# Side-chain requirements of a minibinder for an HxlR-type protein

The target was an HTH hxlR-type domain-containing protein from a Candidatus Verstraetearchaeota archaeon.

Target sequence: MKVSKLVNNATIDILLFISEHGPVRHREISKLVKSRGTLSVVLRELLEDELIARYVDVRGSPVKTYYVVTEKGKHVAKKFVELKELLSS

Starting binder sequence: DISVEMRQKVLSIIVRTLRKIIRRIKRAIKAGKLKTPEQITRFAQRELKAAFAGAGKYGPEERRARRIARYLLRGLLRRVVRRIIRKLQ

Structure prediction before any mutation:
Amino acid sequence: MKVSKLVNNATIDILLFISEHGPVRHREISKLVKSRGTLSVVLRELLEDELIARYVDVRGSPVKTYYVVTEKGKHVAKKFVELKELLSS
Amino acid sequence: DISVEMRQKVLSIIVRTLRKIIRRIKRAIKAGKLKTPEQITRFAQRELKAAFAGAGKYGPEERRARRIARYLLRGLLRRVVRRIIRKLQ
């Protein structure tokens, strides 16, 4: 993840949403951002950094893909909560 | 780019430093020491510079984290200062 994205609003909002509401579907996350390109890049970077994990539920038709926050992601999410509070002060 | 561990270090520095500077700005306004947007802006810039002075006592990893945090804080602090000034007007 590039340094400039560390405090990017989309990255913060997506990680916090997954942390708070996980397991969540891709289309639930897509409501947070205007751009599908931005969503895809952020999710890919969060997955590559192991801040979130992806699971597939094969019990239904069609199969469902979910995202959850990891233990590493929880620590980052906590810092993001603190940062959002400070930026709103 | 940067590791998850480095990101956590950078975020911790940002949150701690931003909280301290915001507290100092608000105290100085309350004490009547800062009255104009220009005074508030200059004070914030001086506080940011002071927060990252004396890098010689830190190891290479901490110095890198501080350099990244200072860079990101310039933008974040500017946003906070704008909000503080708007609330005074």

All structures and outcomes described here were predicted by computation, and none was measured experimentally.

## The face of helix 1 and its flanking contacts

The first mutant changed R to F at position 19 of the starting binder, the initial template, and its predicted affinity fell sharply. R19, in helix 1, had rested against target L86. The mutant could not be placed reliably on the target, so it was only an inference that a rigid aromatic ring suited this site poorly.

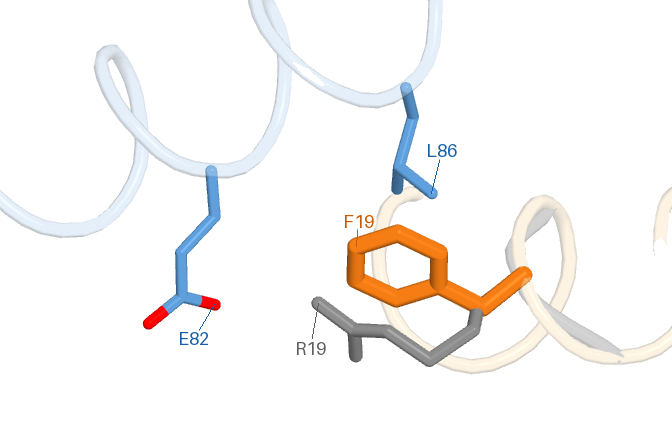
R to F at position 19 is overlaid on the template's pose, with the old side chain in gray, the new in orange, and target E82 and L86 in blue. Throughout, dashed lines are the polar contacts of just the one model drawn; the description keeps to bonds found in a majority of the models.

With V to A at position 15, the modelled complex appeared far less stable than the template. V15 had packed against target E82 and L83, and no dependable binding mode emerged with alanine. Its single methyl group was probably too small to cover this part of the target helix.

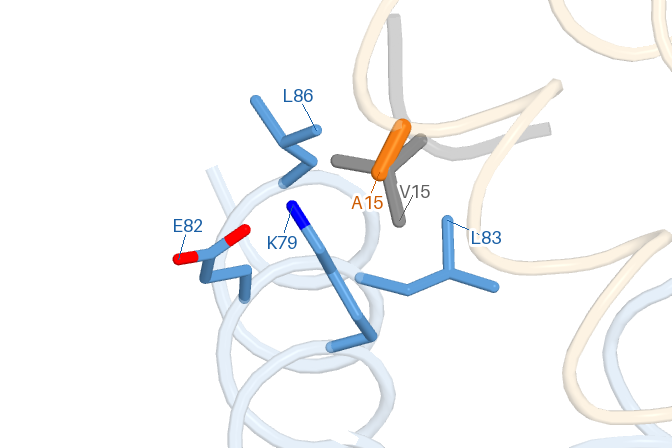
V to A at position 15 is shown with target K79, E82, L83 and L86.

The next mutant combined L to V at position 11 with V to K at position 15, and its predicted interaction lost much of the template's strength. Binder L11 had lain among target L6, K79 and F80, but the contacts of the new residues could not be established. Shortening one hydrophobic side chain and replacing another with a charged one could each have disturbed the packing.

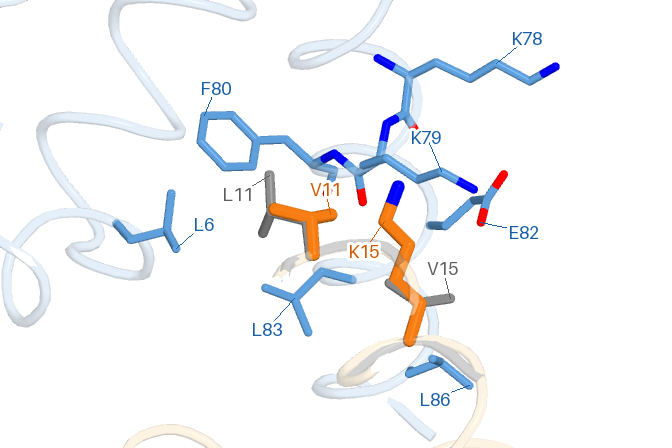
L to V at position 11 and V to K at position 15 are overlaid on the template's pose near target L6, K79, F80, E82 and L83.

When the binder carried I to N at position 22, its computed affinity dropped steeply. I22 had joined binder L18 and R19 around target L86, whereas the mutant's position on the target was uncertain. A polar amide was presumably a poor partner for that leucine.

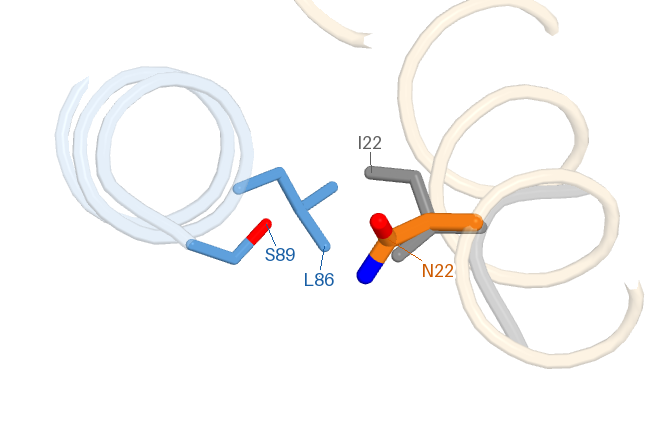
I to N at position 22 is overlaid on the template's pose beside target L86 and S89.

Carrying L to M at binder position 11, the complex was predicted to be much less stable than the template. Methionine kept leucine's contacts with target L6, K79 and F80 and also reached L83, so the contacts alone did not explain the loss. The site may have preferred the particular shape of leucine to a flexible, unbranched chain.

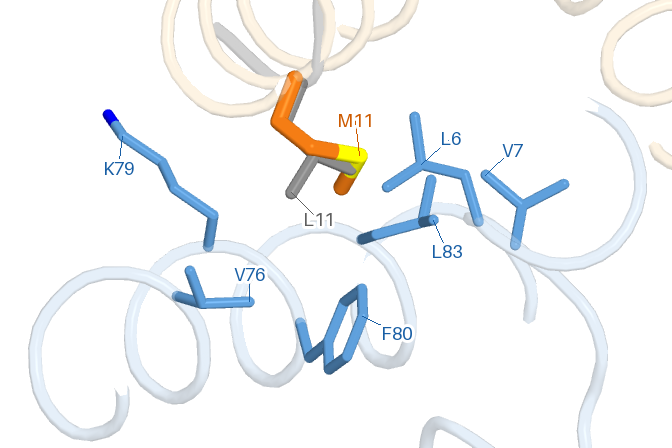
L to M at position 11 is shown among target L6, V7, V76, K79, F80 and L83.

With D to Y at position 1 and R to F at position 19 together, the modelled interaction weakened greatly. D1, in the binder's N-terminal loop, had only grazed target M1 and K2, and the mutant had no well-defined placement. Since F19 had been damaging alone, it could account for the result, and tyrosine evidently offered no rescue.

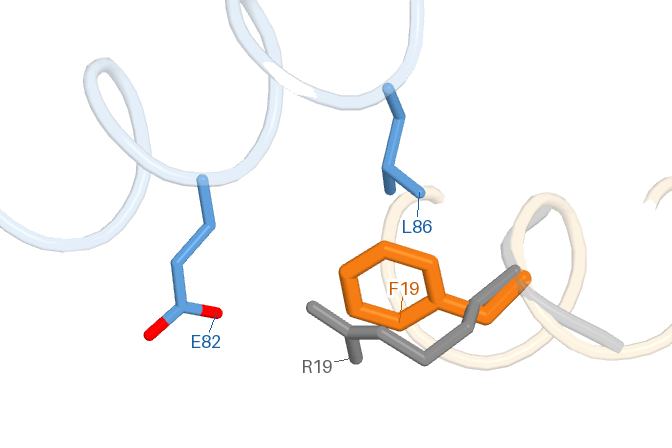
R to F at position 19 in the double mutant is overlaid on the template's pose beside target E82 and L86.

When V to A at position 15 was paired with R to W at position 83, predicted affinity fell far below the template's. Binder R83, in helix 3, had hydrogen-bonded to the backbone of target L87 and leaned on S88. No trustworthy arrangement was obtained for the mutant, and the effect of tryptophan could not be separated from that of the already unfavorable A15.

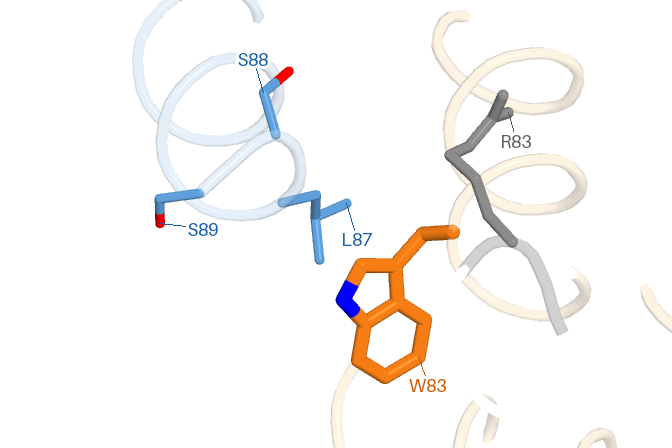
R to W at position 83 is shown with target L87, S88 and S89.

## The N-terminal end and the adjoining hydrophobic surface

With R to T at position 7, the computed complex appeared more stable than the template. Binder R7, early in helix 1, had touched target M1 and L6 and formed a salt bridge with D49. Threonine kept only the contact with L6, but binder I2 gained a backbone-to-backbone hydrogen bond with target M1, and binder V4 reached target L51. Removing the bulky arginine may have let this end of the binder settle more favorably, outweighing the lost salt bridge. This mutant became the template.

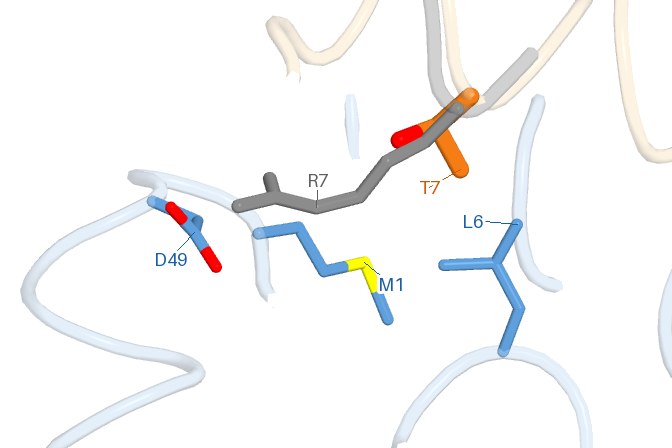
R to T at position 7 is shown with target M1, L6 and D49.

The next mutant added D to S at position 1 and Q to L at position 8, and its predicted interaction gained strength over the template. D1 had by then been packing against target M1 and K2, which serine merely brushed. Position 8 moved the other way, since glutamine had scarcely reached target H75 and V76 and leucine sat against both. This added hydrophobic packing was a plausible source of the gain, although neither mutation was tested alone. Both were carried forward.

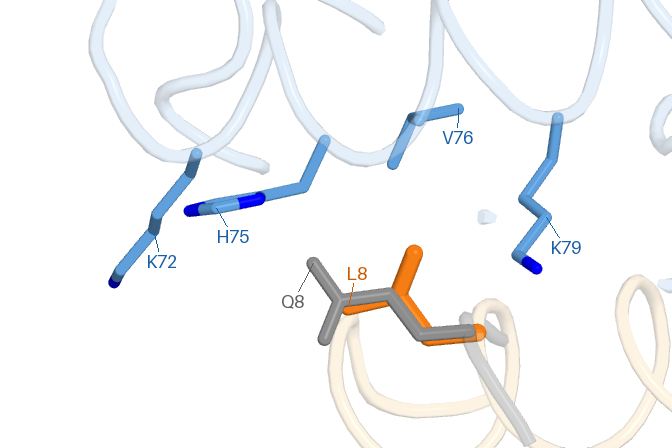
Q to L at position 8 is shown with target K72, H75, V76 and K79.

When the binder took on T to Q at position 7, V to I at position 15 and Y to F at position 71, its expected affinity rose. Q7 retained the contact with target L6, recovered M1 and hydrogen-bonded to D49, engaging the carboxylate with a neutral amide. V15 had touched target E82, L83 and L86 in the template, and the larger isoleucine extended this patch to K79. In helix 3, Y71 had lacked a consistent partner, whereas F71, without the hydroxyl group, lay against target V3.

Binder V4 also gained contacts with target D49 and K72, as did binder L11 with target L6. The improvement could not be assigned to any single mutation, and all three entered the template.

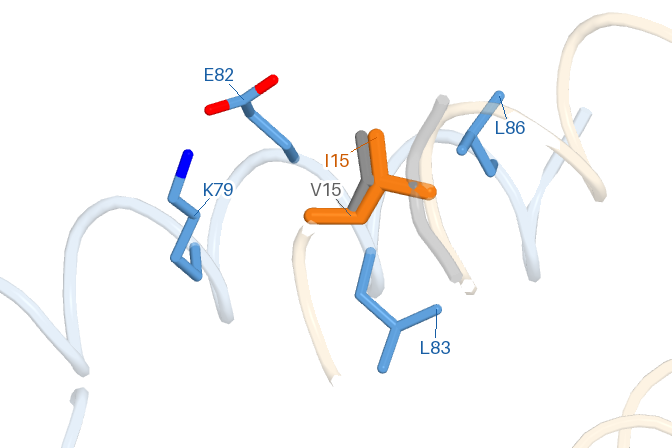
V to I at position 15 is shown with target K79, E82, L83 and L86.

## The polar rim and the central pocket

Carrying R to D at binder position 19, the modelled complex appeared about as stable as the template, which was retained. R19 had formed a salt bridge with target E82 in this background, and aspartate lost it while still touching target L86. The hydrogen bond from binder R83 also moved from the backbone of target S88 to that of L87. Tolerance of a charge reversal suggested that the earlier difficulty with phenylalanine arose from its ring more than from the missing charge, although the templates differed.

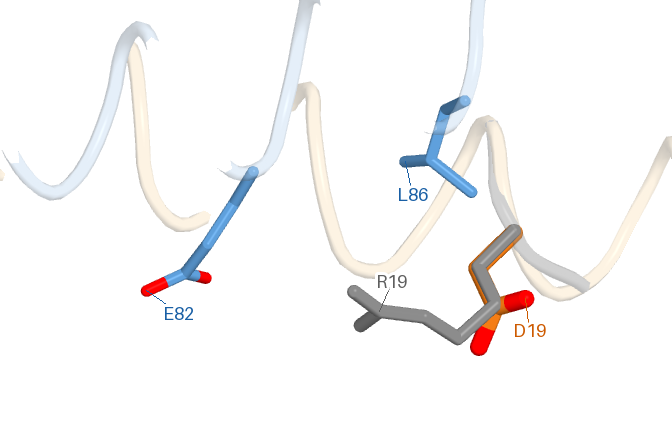
R to D at position 19 is shown with target E82 and L86.

With R to T at position 79, the predicted interaction kept roughly the template's strength. Binder R79, in helix 3, had hydrogen-bonded to target N9, while the shorter threonine made no lasting contact. Binder F71 also lost touch with target V3, and binder R83 again switched to the backbone of target L87. The bond to N9 seemed to contribute little, as is common where water can substitute, and the mutation was not adopted.

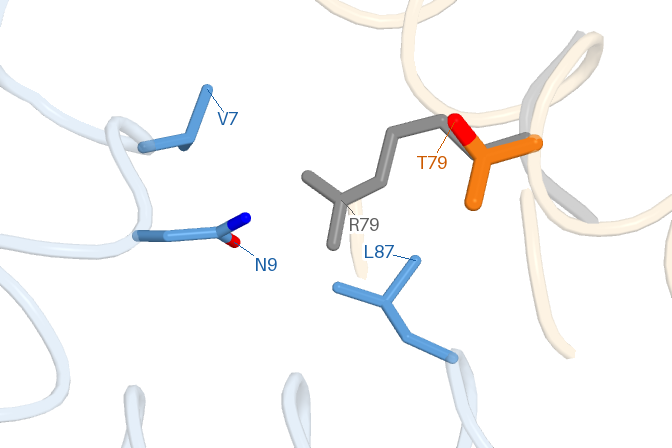
R to T at position 79 is shown with target V7, N9 and L87.

When the binder carried L to I at position 11, its computed affinity fell a long way. Isoleucine still met target L6 and F80 but exchanged K79 for L83. Neighboring contacts disappeared too: binder Q7 left target M1, binder L8 left target H75, and binder S12 lost its hydrogen bond to target K79. Because the two side chains are isomers, the likely cause was shape, with branching next to the backbone altering how helix 1 was seated.

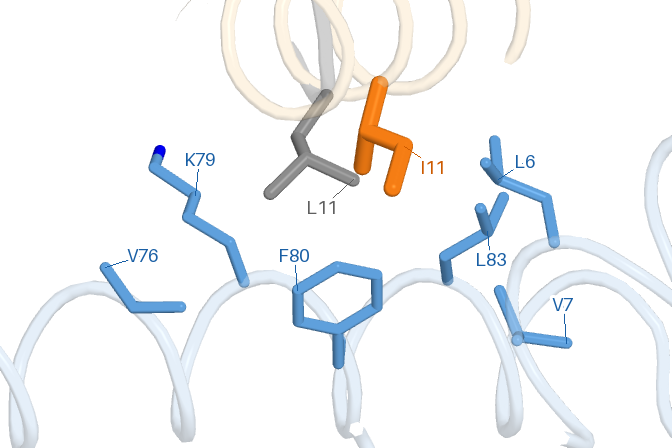
L to I at position 11 is shown among target L6, V7, V76, K79, F80 and L83.

With R to H at position 83, the complex was predicted to match the template approximately in stability. Like arginine, histidine rested on target S88 and hydrogen-bonded to its backbone, although binder K87 lost its bond to the backbone of target S89. A smaller hydrogen-bond donor apparently sufficed at the target's C-terminus. The template was unchanged.

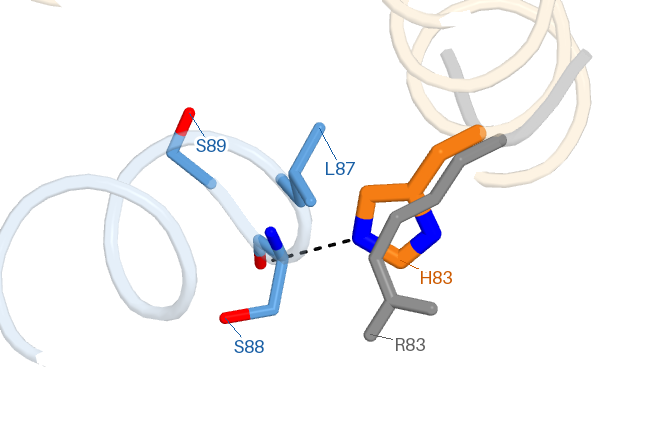
R to H at position 83 is shown with target L87, S88 and S89.

The mutant with R to L at position 16 made an interaction of about the same modelled strength as the template. Neither side chain engaged the target persistently from this helix 1 position, which probably explained why exchanging a charge for a hydrophobic group mattered so little. Arginine was kept.

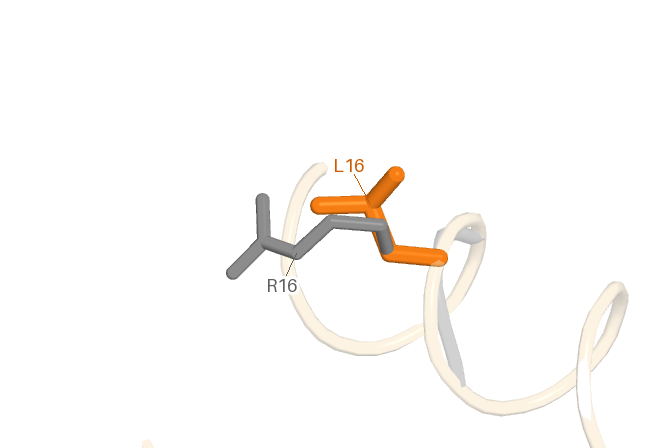
R to L at position 16 is shown with no target residue near enough to be drawn.

When L to N was introduced at position 11, expected affinity declined severely. Leucine's packing against target L6, K79 and F80 had no clear counterpart, because the mutant could not be positioned with confidence. Burying a polar amide among these largely nonpolar surfaces would probably have cost hydration without providing hydrogen bonds in return.

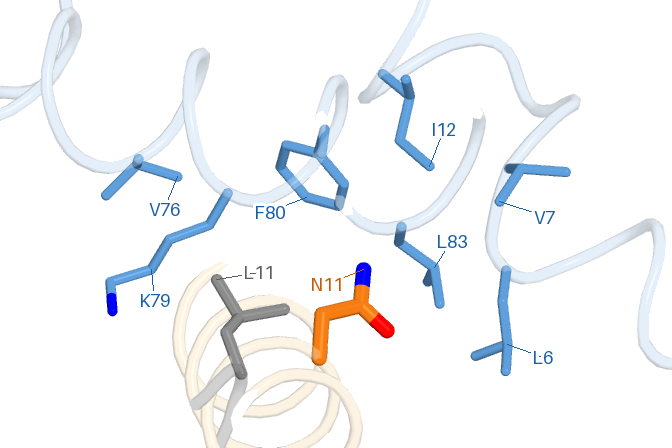
L to N at position 11 is shown among target L6, V7, I12, V76, K79, F80 and L83.

Carrying R to Q at binder position 79, the computed complex appeared about as stable as the template and did not replace it. Glutamine gave up the hydrogen bond to target N9 and only skimmed target L87. As with threonine, this suggested that the bond was dispensable.

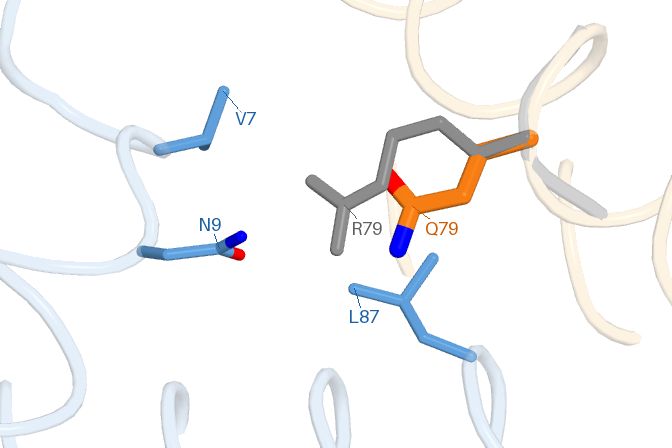
R to Q at position 79 is shown with target V7, N9 and L87.

## The interface as a whole

The best design carried D to S at position 1, R to Q at position 7 (by way of T), Q to L at position 8, V to I at position 15 and Y to F at position 71. It was predicted to bind far better than the starting binder, with a confidently modelled interface.

Final binder sequence: SISVEMQLKVLSIIIRTLRKIIRRIKRAIKAGKLKTPEQITRFAQRELKAAFAGAGKYGPEERRARRIARFLLRGLLRRVVRRIIRKLQ

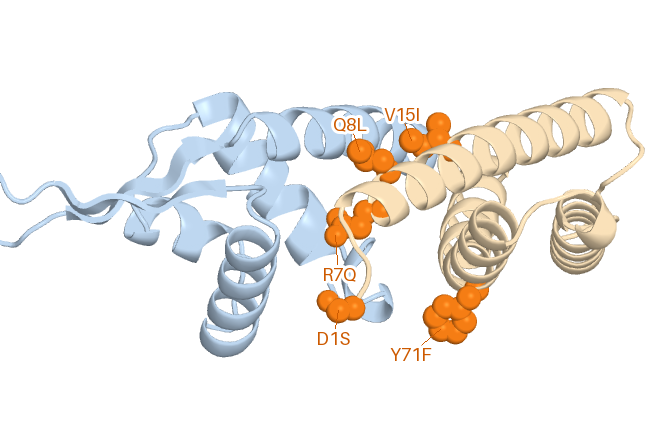
The final complex is shown with the target in pale blue, the binder in pale orange, and side chains that differ from the start as orange spheres.

The predictions favored closely fitted aliphatic side chains along binder helix 1. Position 11, against target L6, K79 and F80, called for leucine, since even methionine and isoleucine were heavily penalized. Position 15 suited valine or isoleucine, and position 22 favored isoleucine over asparagine beside target L86. Leucine at position 8, against target H75 and V76, belonged to an improved combination. At position 7, threonine outperformed arginine, and the best design had another neutral residue, glutamine.

On helix 3, binder I68, F71, L72, L76 and V80 covered target V3, L6, V7 and L87 in the model, although none was varied alone. Binder arginines 16, 19, 79 and 83 could each be replaced with little predicted change, suggesting that packing mattered more than peripheral charges. The mutations that the predictions argued against were any reshaping of L11, a smaller side chain at position 15, a polar one at position 22 and phenylalanine at position 19.